# Side-chain variants of a nanobody against the flagellar protein FliS

The starting design was a 117-residue nanobody (VHH) modelled against a helical surface of FliS, a flagellar protein from Sulfurihydrogenibium. All structures and effects described here came from computed interfaces, and none was measured.

Target sequence: MVNPYQSYIKTELDSLPVAGIIAKGYDRIILELKRAIENIEKGNIKGKIENISKALDLLTTLRLGLDFEKGGDIARNLEDIYSFCEREIQLANLKNDTERLKSVIKVLDTLKSGWEELAAKS

Starting design: EVQLVESGGGLVQPGGSLTLSCAASGFDSSDDVRAWYRQAPGKKRELVAFINTQSFPYYMDSVKGRFTISRDNAKNSVYLQMNSLRAEDTAVYYCAALSMHRLKTSWGQGTLVTVSS

Structure prediction before any mutation:
């Protein structure tokens, strides 16, 4: 089975499990979204903007790193889900909608668990 | 291999309702995400709704408030309740099961929904 990031990761990190690297990327996005929620609740607009910017940058990097030729349908499905998450994060940022951010965290947590399970098998 | 079978499609009037079902069989799936996609004539297949393993649902803007996705893990089934149907909802609807730990998407054969007077 071909990893949807195989070409991208193979050119950067040959010695590391790809799924583990991706899962760490998810961890960082989730961390930034949780911090954004805290900053919204505290009224810290500058902090919220920094957290959202970092989360979006990382998520966009994951989306742009997808290899559609080798990843096939799973890569296309991931692109759809990442695009959904990006739009939801942008809307939550505009509206200070912490529940929308929590919803995105749940999507990412679910996908992360799958990557971790894959990494544990390699 | 996971096999998915959709049912419940048909012809309905605008404003009507349909419930689509997607039964999975084969190797027991620990899918991360179950999804409904649709493909209208001449258009690309597009994501409609998806649901995670803990039954938390997500919807594209075009169907939010009208469609409800749910899953019954005991029956290995996913449902799409479609209310307030519009002509633009006319499409072949496909269910999908996404397994990140196996890097695989399984697709059903599709079920046609036609919304017409």

Numbering is sequential along each chain and follows no antibody scheme. In the binder's CDR3, L98, M100 and L103 covered a hydrophobic patch formed by target I74, L78, L111, W115 and L118. In CDR2, F50 and Y58 lay against target F84 and V107, while N52 hydrogen-bonded to target T110. Framework residues Y37 and W107, together with T105 of CDR3, met a polar strip made up of target D73, N77 and D80. Each variant was compared with the parent sequence, meaning the best design up to that point.

## 1. T105->E

With T105->E, predicted binding was much weaker. The CDR3 threonine had rested against target D73 and N77 and hydrogen-bonded to N77, whereas the glutamate variant could not be placed reliably. A longer side chain probably fitted this site poorly, and its negative charge may also have been repelled by D73.

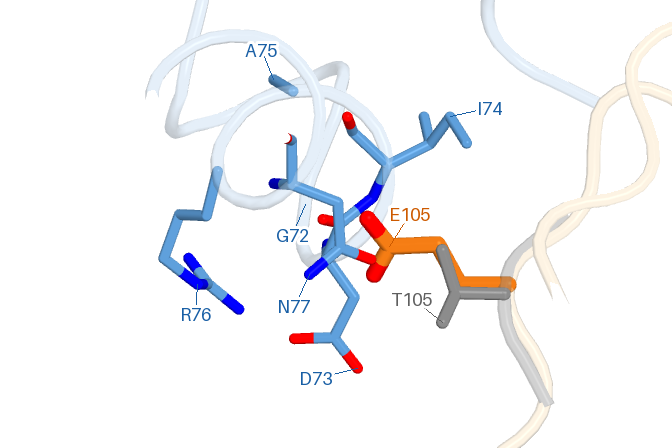
T105->E on the parent pose, with the old side chain gray, the new one orange and target residues G72 to N77 blue. The close-ups each come from a single predicted structure, whose polar contacts are dashed; only those that persist from model to model count as bonds in the text.

## 2. Y59->P

The calculation strongly disfavored Y59->P. This CDR2 tyrosine had only grazed target F84, so lost contact hardly explained why the variant had no dependable pose. Proline restricts the backbone and lacks an amide hydrogen, and it may have distorted the strand carrying binder Y58 and M60.

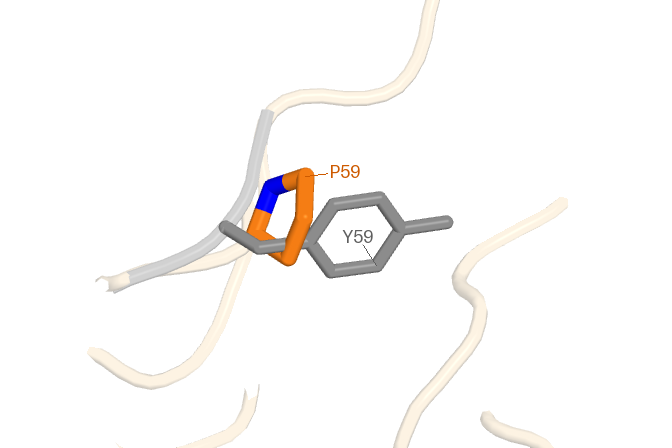
Y59->P on the parent pose, with no target residue near enough to draw.

## 3. F56->M/R102->K

Predicted binding was improved by F56->M/R102->K, and this variant became the parent sequence. In CDR2, methionine lay against target K106 as phenylalanine had, while neither arginine nor lysine at CDR3 position 102 made a lasting target contact. The contacts did not account for the gain, and neither mutation could be credited separately.

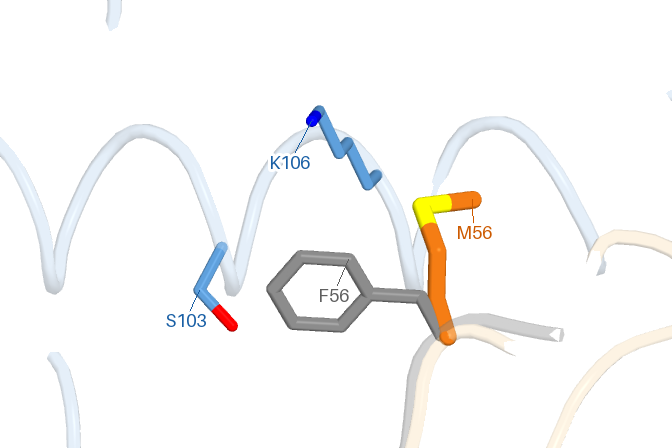
F56->M beside target S103 and K106.

## 4. L103->F

L103->F was expected to reduce affinity greatly. The CDR3 leucine had nestled against target W115 and L118, but no trustworthy complex emerged with phenylalanine. Since both residues are hydrophobic, the likely difficulty was shape, with a broad, rigid ring replacing a compact, branched chain.

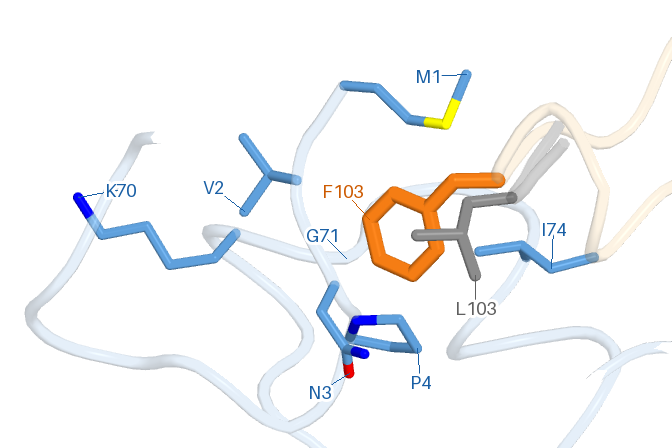
L103->F on the parent pose, with target M1 to P4, K70, G71 and I74.

## 5. Y58->W/T105->S

The Y58->W/T105->S variant was expected to be a far weaker binder. In the parent, Y58 had contacted target F84, S103 and V107, and T105 had engaged target D73 and N77; the variant's placement was uncertain. Tryptophan may have crowded the first site, while serine kept a hydroxyl but gave up a methyl group at the second. Their effects could not be separated.

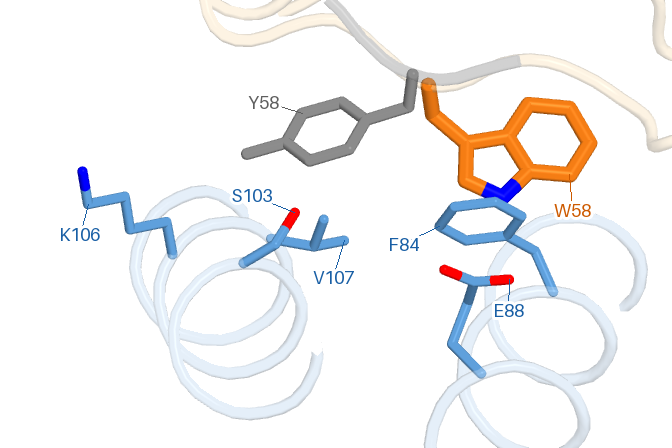
Y58->W on the parent pose, among target F84, E88, S103, K106 and V107.

## 6. T105->I

T105->I left predicted binding sharply reduced. Isoleucine is branched like threonine, but it is larger and has no hydroxyl to offer target N77. No reliable pose was found, which suggested that hydrophobic bulk could not replace a small polar group beside target D73 and N77.

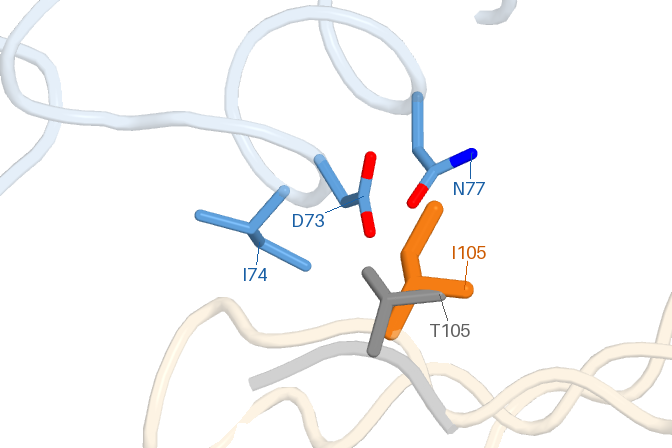
T105->I on the parent pose, next to target D73, I74 and N77.

## 7. F50->L/M100->S

For F50->L/M100->S, predicted binding was far weaker. Binder F50 had covered target I81, F84 and V107, and M100 had reached among target I74, L78, L111 and G114. The variant did not settle into a credible complex. Both mutations removed nonpolar surface from the middle of the interface, so either or both could have been responsible.

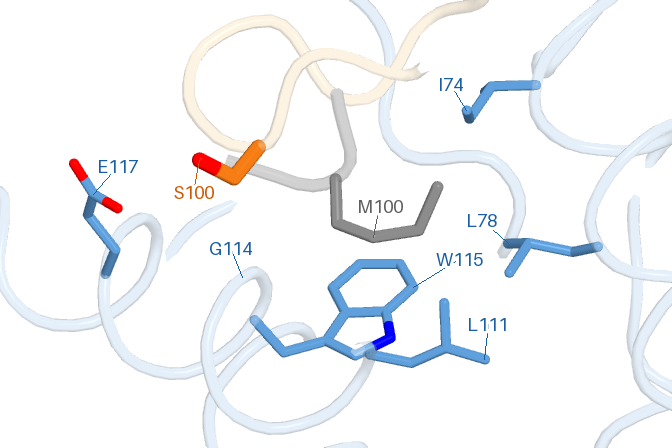
M100->S on the parent pose, with target I74, L78, L111, G114, W115 and E117.

## 8. N52->Y/S99->F

N52->Y/S99->F was heavily disfavored by the calculation. Binder N52 had hydrogen-bonded to target T110, and S99 in CDR3 had only brushed target I74. With aromatic rings at both positions, the binding mode was unresolved. Crowding or a changed loop shape was plausible, though neither mutation was examined alone.

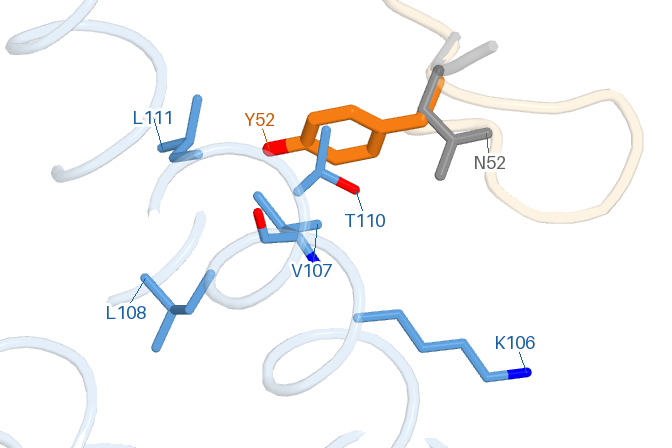
N52->Y on the parent pose, near target K106, V107, L108, T110 and L111.

## 9. Y59->L

Y59->L was expected to reduce affinity. Leucine made the same marginal contact with target F84 as tyrosine, leaving the loss unexplained at the interface. Together with the proline result, this suggested that Y59 helped support the conformation of CDR2.

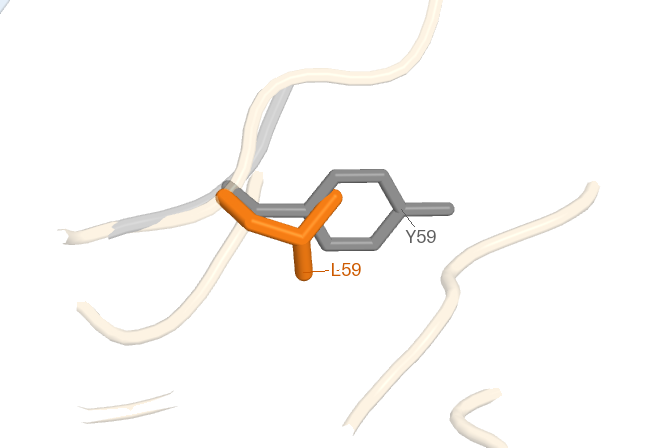
Y59->L, with no target residue within drawing distance.

## 10. T105->Q

Predicted binding was weaker with T105->Q. The nanobody adopted a different pose, in which glutamine only skimmed target I49 and L94, where threonine had engaged target D73 and N77. Because glutamine is neutral and can form hydrogen bonds, the result suggested that size mattered here as well as polarity.

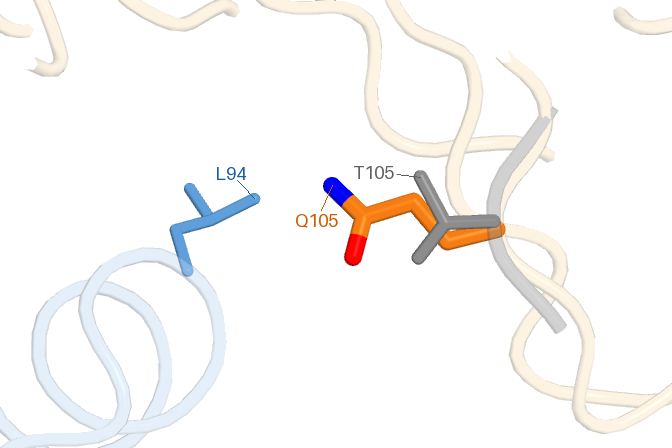
T105->Q near target L94, with the parent binder laid onto the new pose.

## 11. Y58->W/K102->R

A much weaker binder was expected from Y58->W/K102->R. Binder Y58 had sat against target F84, S103 and V107, while K102 had no stable partner, and the variant could not be positioned with confidence. R102 had been compatible with the starting pose, so suspicion fell on the tryptophan shared with variant 5, although this remained an inference.

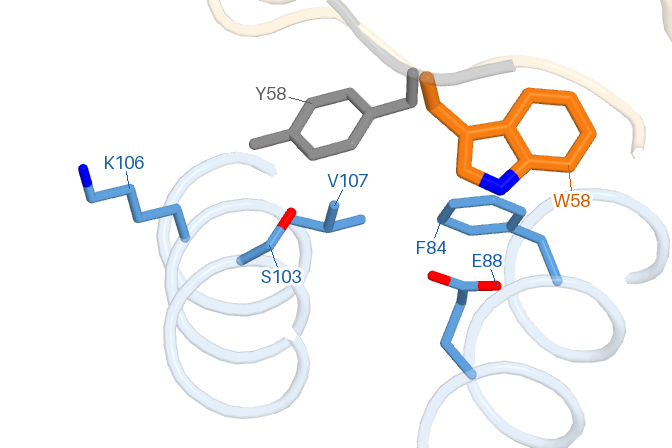
Y58->W on the parent pose, beside target F84, E88, S103, K106 and V107.

## 12. V33->L/M56->F

V33->L/M56->F was expected to enhance affinity greatly, and both mutations were carried into the parent sequence. In CDR1, valine had scarcely reached target T110 and L111, whereas the longer leucine packed against T110. The restored F56 kept the contact with target K106.

Elsewhere, binder N52 lost its hydrogen bond to target T110, and binder F50 and H101 lost contact with target I81 and G114, respectively. Better filling of the space beside T110 may have outweighed these losses, but the leucine was not tested in isolation.

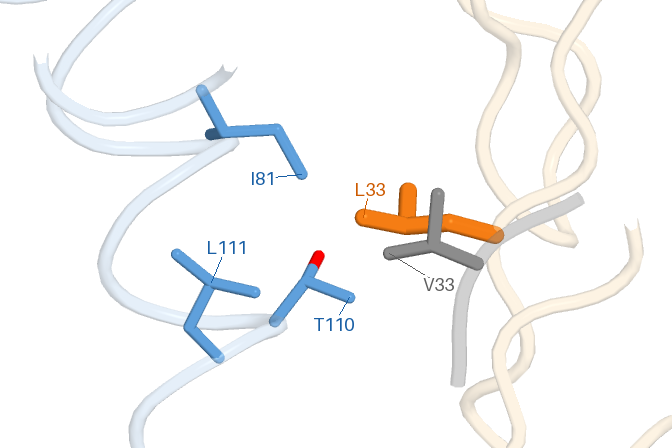
V33->L with target I81, T110 and L111.

## 13. S99->D

The calculation favored S99->D, which was added to the parent sequence. Neither serine nor aspartate at this CDR3 position held a persistent target contact, so direct interactions offered no explanation. An effect on loop conformation or overall charge was possible.

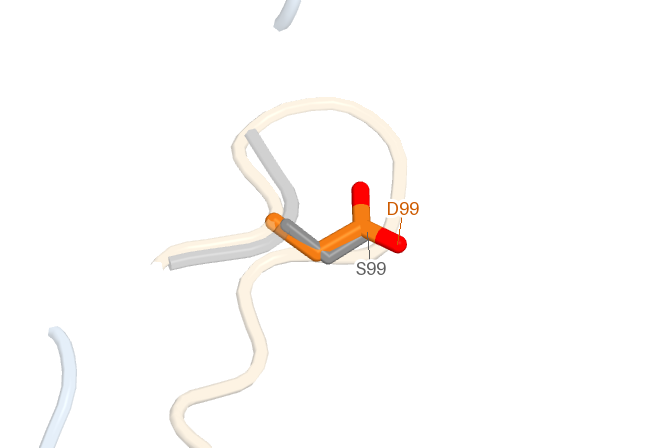
S99->D, with no target residue close enough to show.

## 14. F50->W

Predicted binding was greatly reduced by F50->W. The CDR2 phenylalanine had rested on target F84 and V107, and the tryptophan variant yielded no convincing pose. The larger indole probably exceeded the room available over this hydrophobic surface.

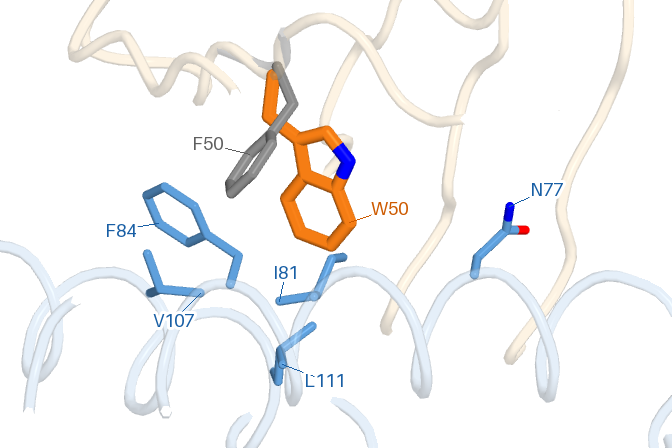
F50->W on the parent pose, among target N77, I81, F84, V107 and L111.

## 15. D32->N/Y58->L

D32->N/Y58->L was expected to reduce affinity severely. D32 in CDR1 had made only glancing contact with target T110, while Y58 had lain against target F84, S103 and V107 and hydrogen-bonded to the S103 backbone. The variant's orientation was undetermined. Losing the tyrosine's ring and hydroxyl seemed the likelier cause, but removal of the charge at position 32 could have contributed.

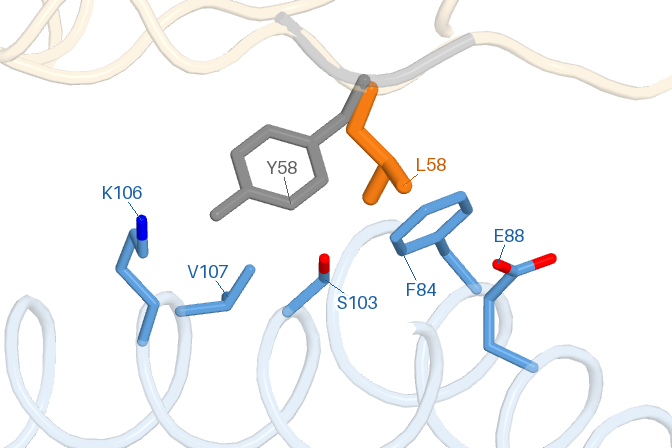
Y58->L on the parent pose, with target F84, E88, S103, K106 and V107.

## 16. F50->V/L98->M

With F50->V/L98->M, predicted binding was much weaker. Binder F50 had contacted target F84 and V107, and L98 had contacted target I74 and N77, but the variant gave no well-defined complex. Valine was probably too short to replace the ring, and flexible methionine may have fitted less snugly than leucine. Their individual shares were unknown.

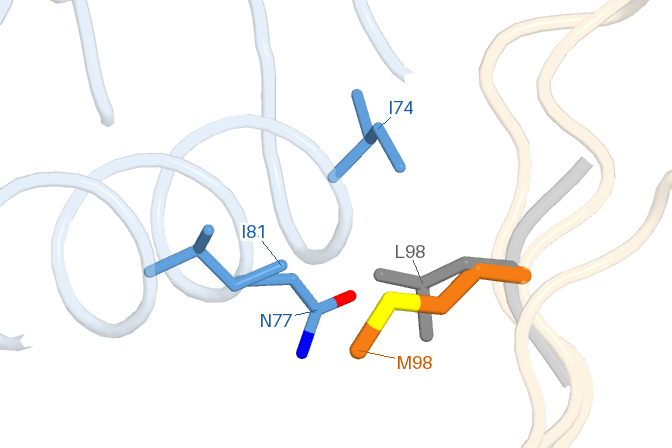
L98->M on the parent pose, near target I74, N77 and I81.

## The final design and the preferences of FliS

Variant 13 ranked highest overall. It differed from the start by V33->L/S99->D/R102->K, position 56 having returned to phenylalanine. Its interface was modelled with confidence, and its predicted binding was much stronger than that of the starting design.

Final design: EVQLVESGGGLVQPGGSLTLSCAASGFDSSDDLRAWYRQAPGKKRELVAFINTQSFPYYMDSVKGRFTISRDNAKNSVYLQMNSLRAEDTAVYYCAALDMHKLKTSWGQGTLVTVSS

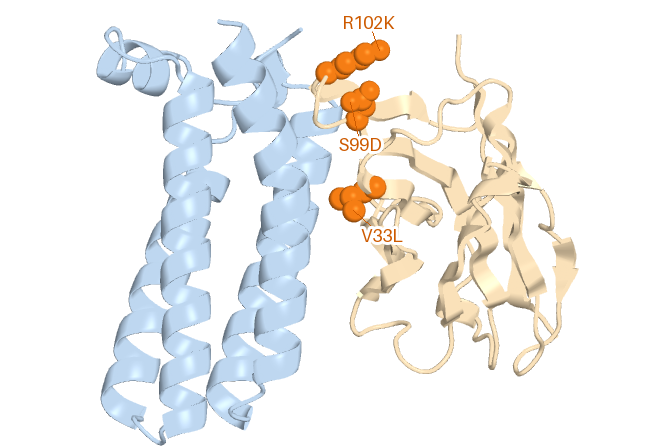
The whole final complex, with the target pale blue, the binder pale orange and side chains that differ from the start as orange spheres.

The predictions favored closely fitted hydrophobic side chains across the FliS helices. These were binder F50 and Y58 over target F84 and V107, and binder L98, M100 and L103 along target I74, L78, L111, W115 and L118, with binder L33 reaching target T110. Support for positions 33, 58, 98 and 100 came only from contacts and paired mutations.

At the polar strip, the calculation preferred a small hydrogen-bonding threonine at binder position 105, facing target N77, alongside Y37 and W107, which were never varied. It also favored binder Y59 and D99, despite their having little or no target contact. By these predictions, the binder changes to avoid were bulkier aromatic side chains at 50, 103 and probably 58; glutamate, glutamine or isoleucine at 105; proline or leucine at 59; and, less certainly, smaller side chains at 50, 58 or 100.